The target is a DNA cytosine methyltransferase from Alphaproteobacteria.

Target sequence: MTIPLRVLIGCETSGVVRRAFAALGHDVWSCDIEPAVDRSNRHIVGDVRDVMQDSWDLMAVMHPPCTRLTNSGVRWLHTPPPGKTHDQMWRELDEGAALFDAVWTVPHIPRVAVENPVMHRHARERITGQPKPTQSVQPWHFGTDASGPDNQRKRTCFWLRGLPALTRTGTLDGTTARADVHRASPGPDRARIRSRFFPGMAAAMAEQWGGHATADACA

Starting minibinder: QSLDDLTDEQKKDILYILAGSLQGEGTIITDDFTITAKEIERDGKIDLTITIKDKNGNVIETVSKTMTEDEYNDFLSDFGFYTLEELIEFLANQ

In silico complex, binder last:
Amino acid sequence: MTIPLRVLIGCETSGVVRRAFAALGHDVWSCDIEPAVDRSNRHIVGDVRDVMQDSWDLMAVMHPPCTRLTNSGVRWLHTPPPGKTHDQMWRELDEGAALFDAVWTVPHIPRVAVENPVMHRHARERITGQPKPTQSVQPWHFGTDASGPDNQRKRTCFWLRGLPALTRTGTLDGTTARADVHRASPGPDRARIRSRFFPGMAAAMAEQWGGHATADACA
Amino acid sequence: QSLDDLTDEQKKDILYILAGSLQGEGTIITDDFTITAKEIERDGKIDLTITIKDKNGNVIETVSKTMTEDEYNDFLSDFGFYTLEELIEFLANQ
């Protein structure tokens, strides 16, 4: 049992992580430039770099919105989609890296998590300290239902400051985990469609980073 | 078909697609290639297998490497291979 934390979930419209922290009694808000899908009163439409300036005990930023940071986007840096130039792709990389760097290096929040898919070298080089992820995990590490949404393969990286690495909570062994099959086409950035986050992992984040809060503080 | 039959442009394209497919395991299909990265966890280690097929389904290359979790995390986070041959040589070297 802990005292309620004031928690910010950045770059999230789905509410999956926000609701997981709220279920454990925390004062949690989500933030994105887009409105919340669930129309929550605990969602701030705005830039996470502005919202994070308030006082927060914990911030988790979920897949900052730039596909140029991830390995899945690296080919577009060298073979731009129709209508884009090499310079445009590298500027988008710089913008995405600047966002990641800003949230990663925020000085006043003692507990910070940034989630991203595997990050390519060009992106890491643009981030202060060139940090490696603290851990990488799979959704199925946190799943108990083979037919459920967590029985999926999607390597997910966390950069952590002031937070422990997640320990697995699930019972699945990964042998039946589903894997994506994608047809790459000129132009579309398939990684751009990233509203999905996995409920088992979200619950683990809330429990292991936030803990169960009570209305009557225990001390 | 073999790796030596590919043009430099094809090898570069495959390298960038492989970087993408390592993100979360899976299969990426292009007009010319089908590329799969698959992880299997066993006894605290990760068996990574990469398979490259041409558009007809013929295997161009298959390579596997077993890594500890720390080695795999380093491999993923510092993916800095400049040529497809460098990547394949790394994965083939046990």

Every structure and binding effect here, however plausible, is computed rather than measured.

The K38->A, E41->R variant is expected to bind far less tightly than the parent sequence, here the starting minibinder. Binder E41 lies against target W140, hydrogen bonds to H141 and forms salt bridges with R155 and R168. Arginine would face like charges there, probably outweighing any relief from removing binder K38 beside target R153. The variant has no reliable modelled placement.

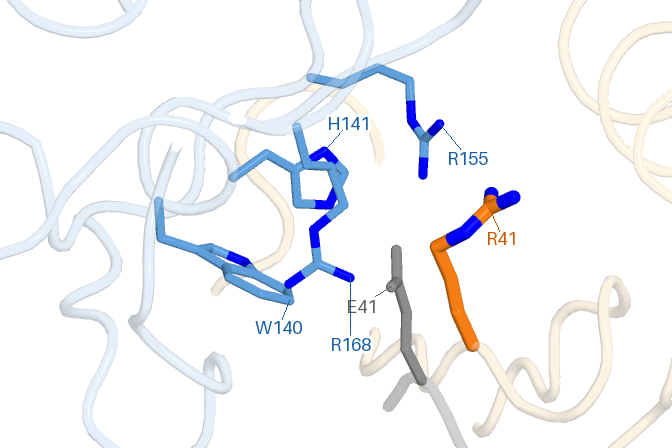
E41->R beside target W140, H141, R155 and R168, with the old side chain gray, the new one orange and target residues blue. Each close-up shows one of several predicted models, with close polar atoms joined by dashes; the description keeps to bonds found in a majority of the models.

Relative to the parent sequence, Y16->Q with G20->D is predicted to bind better. In the binder's first helix, Y16 rests against target V74, R75 and H78, while Q16 hydrogen bonds to the S72 backbone and meets R75 and W76. Where glycine offered little, binder D20 hydrogen bonds to target S72 and pairs with R190. Either substitution could be responsible, and both are carried forward.

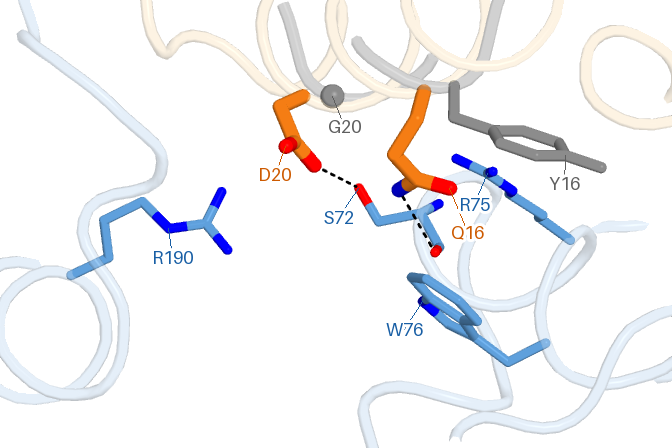
Y16->Q and G20->D with target S72, R75, W76 and R190, the old binder overlaid on the new pose.

The A19->N, D20->S variant is predicted to engage the target less strongly than the parent sequence does. Binder N19 keeps alanine's contact with target N71 and adds a hydrogen bond to its backbone. Short, neutral serine, however, gives up D20's bonds to target S72 and R190, a plausible cost.

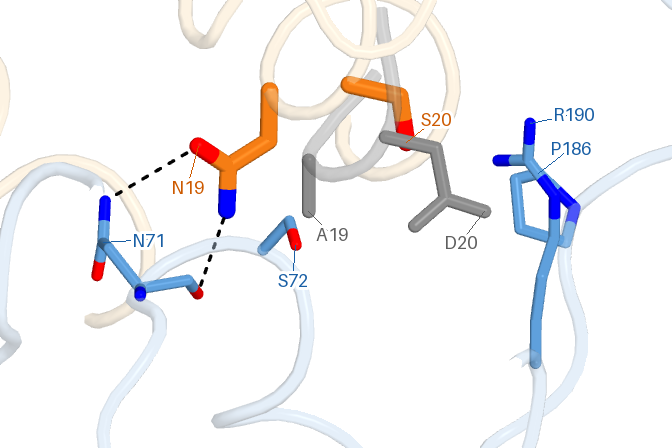
A19->N and D20->S near target N71, S72, P186 and R190.

The E39->R, S77->D variant loses much of its predicted affinity. Binder E39, on the second strand, pairs with target R155, which arginine would repel. In the second helix, binder S77 hydrogen bonds to the target's M119 backbone, and aspartate may lack the donor for that job. With no credible complex to inspect, the blame stays shared.

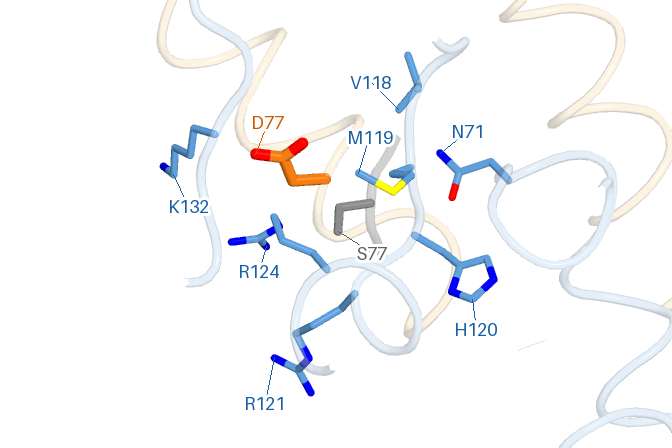
S77->D amid target N71, V118, M119, H120, R121, R124 and K132.

Carrying L76->W and D78->E, the binder is expected to bind worse than the parent sequence. Binder L76 nestles against target V118 and R155, but tryptophan keeps only V118 of these, perhaps because its ring fits poorly. Binder E78 preserves the salt bridge to target R121, while D20's bridge to target R190 disappears.

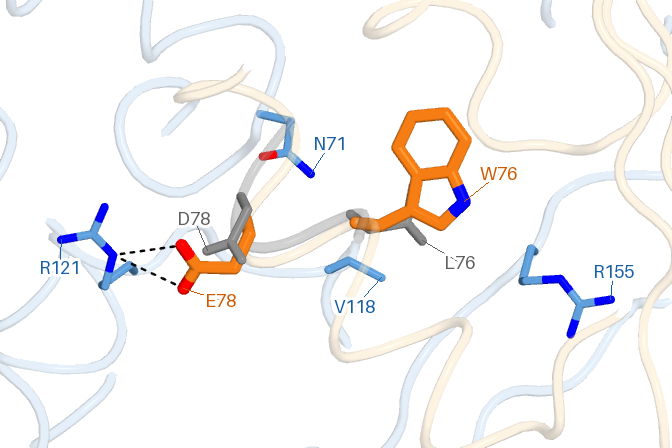
L76->W and D78->E with target N71, V118, R121 and R155.

The E69->R, F81->L variant is predicted to bind far less tightly than the parent sequence. In the binder's second helix, E69 hydrogen bonds to target S136, and F81 sits against target V74, R121 and H122. The variant finds no convincing position, perhaps through reversed charge, the missing ring, or both.

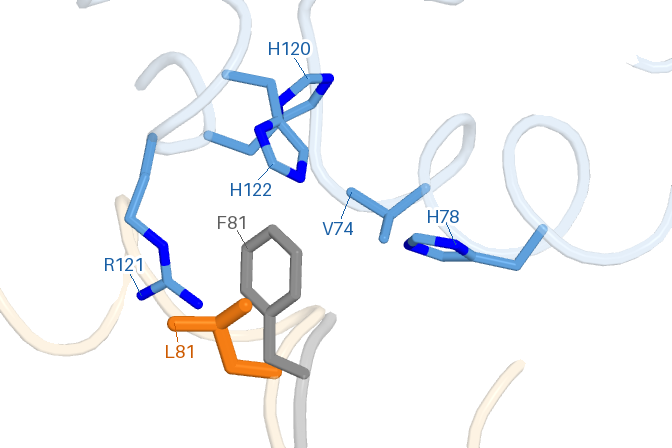
F81->L overlaid on the parent's pose, with target V74, H78, H120, R121 and H122.

Relative to the parent sequence, I28->K with D74->G is modelled as binding much worse. On the binder's first strand, lysine makes fuller contact with target H182 than isoleucine does. Glycine, though, removes binder D74's salt bridge to target K132 and may loosen the second helix. Both substitutions also make the binder more positive against a largely basic surface.

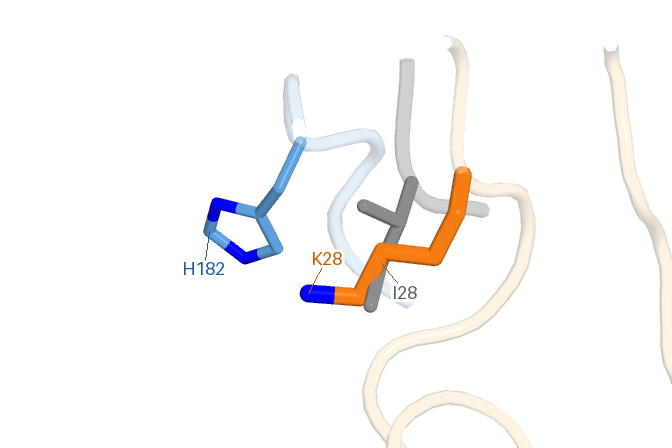
I28->K beside target H182.

The A19->N, E39->T variant is predicted to engage the target far less strongly than the parent sequence does. Binder N19 again bonds to the backbone of target N71, while T39 loses glutamate's links to target R153 and R155. The binder shifts, breaking its Q16 bond to target S72 and its D20 bridge to target R190.

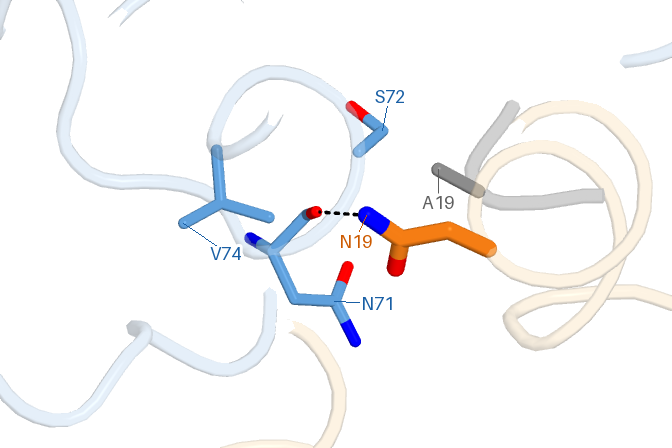
A19->N near target N71, S72 and V74.

The E39->T, F79->T variant gains predicted affinity. Binder T39 only grazes target Q138 and R153, giving up the R155 salt bridge, and binder T79 has less contact with target N71 than phenylalanine had. Binder E25 adds a backbone hydrogen bond to target R153, but the contacts don't really explain the gain. Since E39->T is tolerable here, suspicion for the previous design falls on A19->N or the combination. Both threonines join the parent sequence.

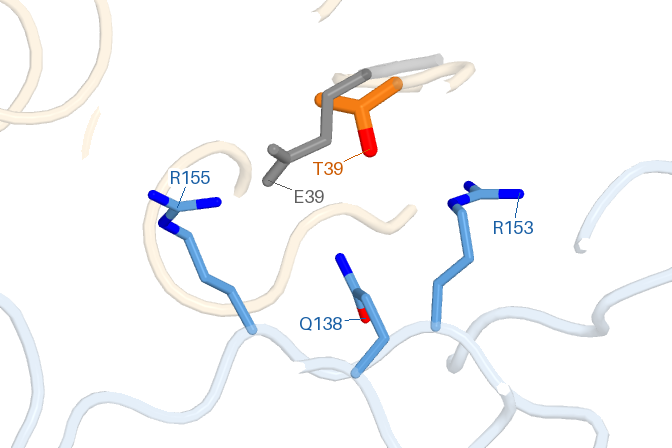
E39->T near target Q138, R153 and R155.

Carrying E69->R and S77->P, the binder is expected to bind far worse than the parent sequence. Binder E69 now pairs with target R155, an attraction arginine would reverse. Proline removes the hydroxyl of binder S77, which bonds to target M119 and R124, and may distort the helix. No dependable arrangement emerges.

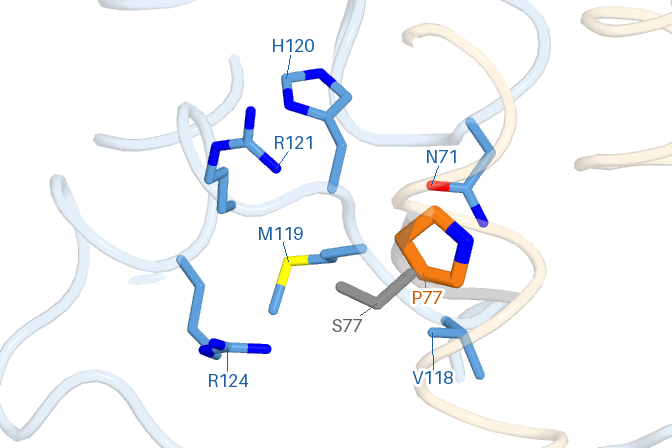
S77->P overlaid on the parent's pose, with target N71, V118, M119, H120, R121 and R124.

The K38->Q, E41->S variant should, by prediction, bind far less tightly than the parent sequence, and its placement is uncertain. Binder K38 leans on target R153 despite their like charges, so it may be useful. Serine lacks the reach and charge that binder E41 brings to target W140, H141 and R168.

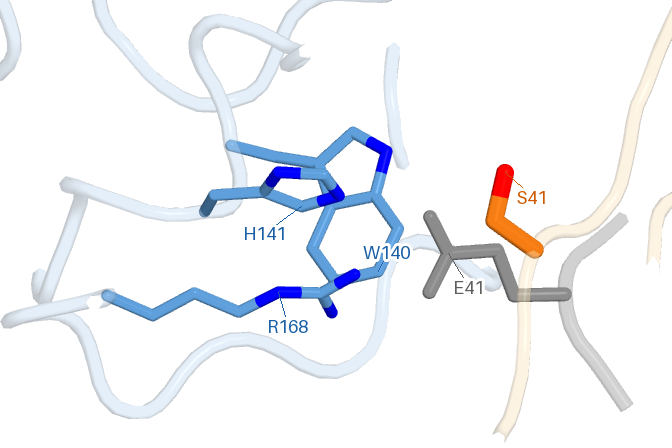
E41->S overlaid on the parent's pose, with target W140, H141 and R168.

Relative to the parent sequence, E41->Q with S77->Y is expected to bind much worse. Glutamine keeps the length of binder E41 but cannot form its salt bridge to target R168. Tyrosine may crowd the spot where binder S77 meets target M119 and R124. Either could explain why the variant never settles convincingly.

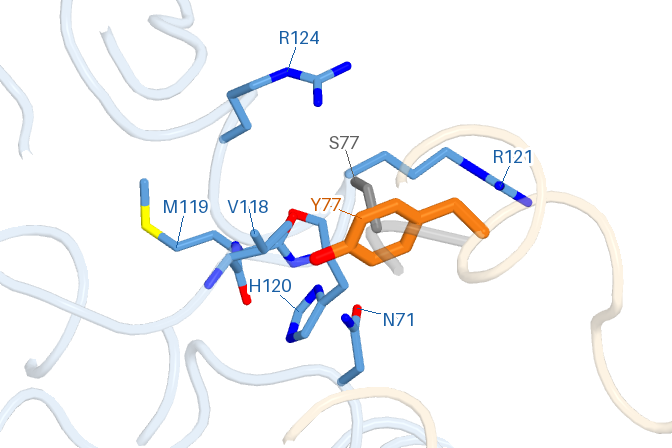
S77->Y overlaid on the parent's pose, with target N71, V118, M119, H120, R121 and R124.

The E25->D variant is predicted to engage the target more strongly than the parent sequence does. This binder loop residue keeps its hydrogen bonds to target Q138 and R153, but its salt bridge moves from R155 to R153. Binder E9 and D13 also pair with target R75, though Q16 and Q23 lose some contacts. The shorter acid seems to seat the binder better in the model, and it is carried forward.

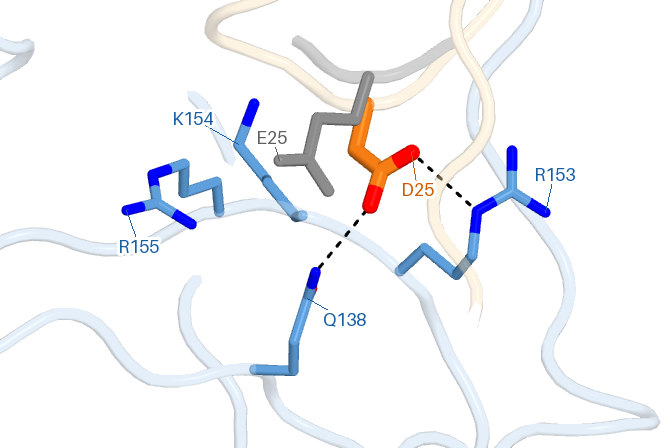
E25->D among target Q138, R153, K154 and R155.

The L76->T, S77->D variant loses much of its predicted affinity and has no trustworthy fit to the target. Threonine offers less hydrophobic surface than binder L76 presents to target V118 and R155. Aspartate again threatens the bond from binder S77 to the target's M119 backbone.

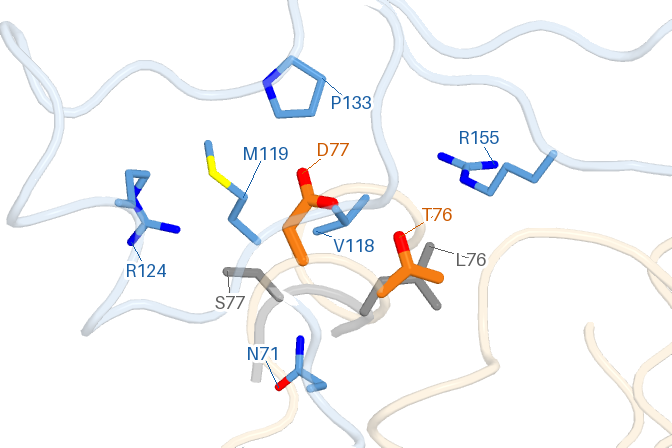
L76->T and S77->D overlaid on the parent's pose, with target N71, V118, M119, R124, P133 and R155.

Carrying E9->R and F81->L, the binder is expected to bind far worse than the parent sequence. Arginine forfeits binder E9's salt bridge to target R75, and D13's goes too. Binder F81 contacts target V74, H78, H120, R121 and H122, whereas leucine just brushes R121, suggesting this site needs a broad ring.

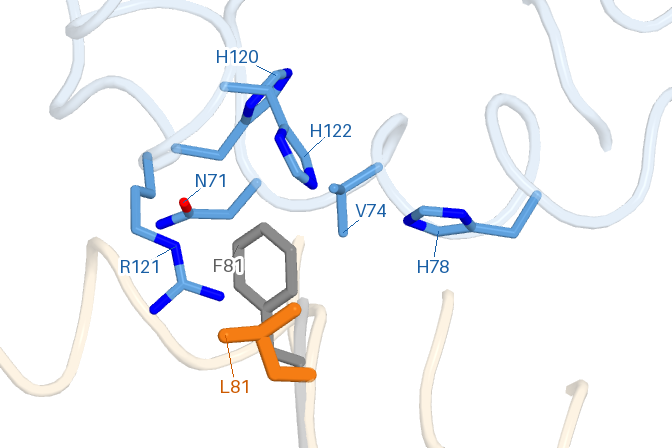
F81->L amid target N71, V74, H78, H120, R121 and H122.

The K12->R variant is predicted to bind about as well as the parent sequence. Binder K12 hardly reaches target R75, and arginine brings its positive charge close to that residue without evident penalty. The position appears peripheral, and lysine stays.

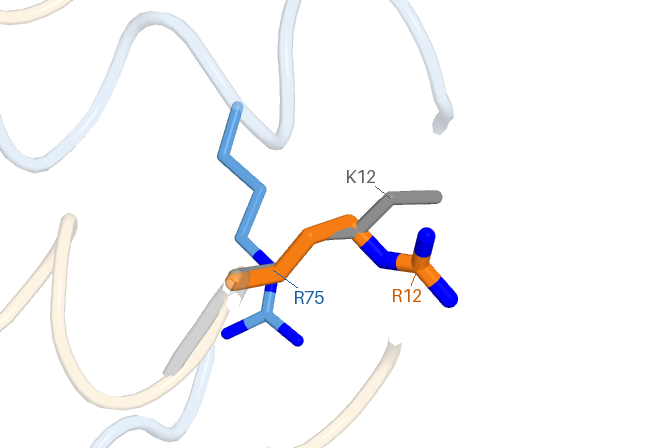
K12->R beside target R75.

The best design overall combines Y16->Q, G20->D, E25->D, E39->T and F79->T, and is predicted to bind far better than the start.

Final sequence: QSLDDLTDEQKKDILQILADSLQGDGTIITDDFTITAKTIERDGKIDLTITIKDKNGNVIETVSKTMTEDEYNDFLSDTGFYTLEELIEFLANQ

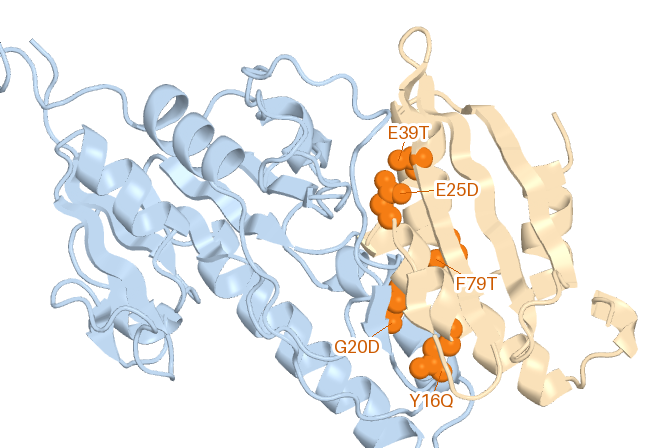
The final complex, with the target pale blue, the binder pale orange and side chains that differ from the start as orange spheres.

The predictions favor a binder that answers this target's basic residues with well-placed acids: binder E9 and D13 for target R75, D20 for R190, D25 for R153, E41 for R168, D74 for K132 and D78 for R121. Not every acid is needed, as binder T39 shows. Binder T27 and I29 add backbone pairing along target D180 to A184.

Elsewhere, the models favor polar Q16 and small A19 in the binder's first helix. In its second helix they favor leucine at 76 against target V118, a small hydroxyl at 77 for the M119 backbone, and an aromatic ring at 81 between V74 and H122.

On the binder, they argue against arginine at 9, 39, 41 or 69, asparagine at 19, and replacing E41, L76, S77 or F81. Those warnings all come from paired substitutions, so each position's share remains an inference.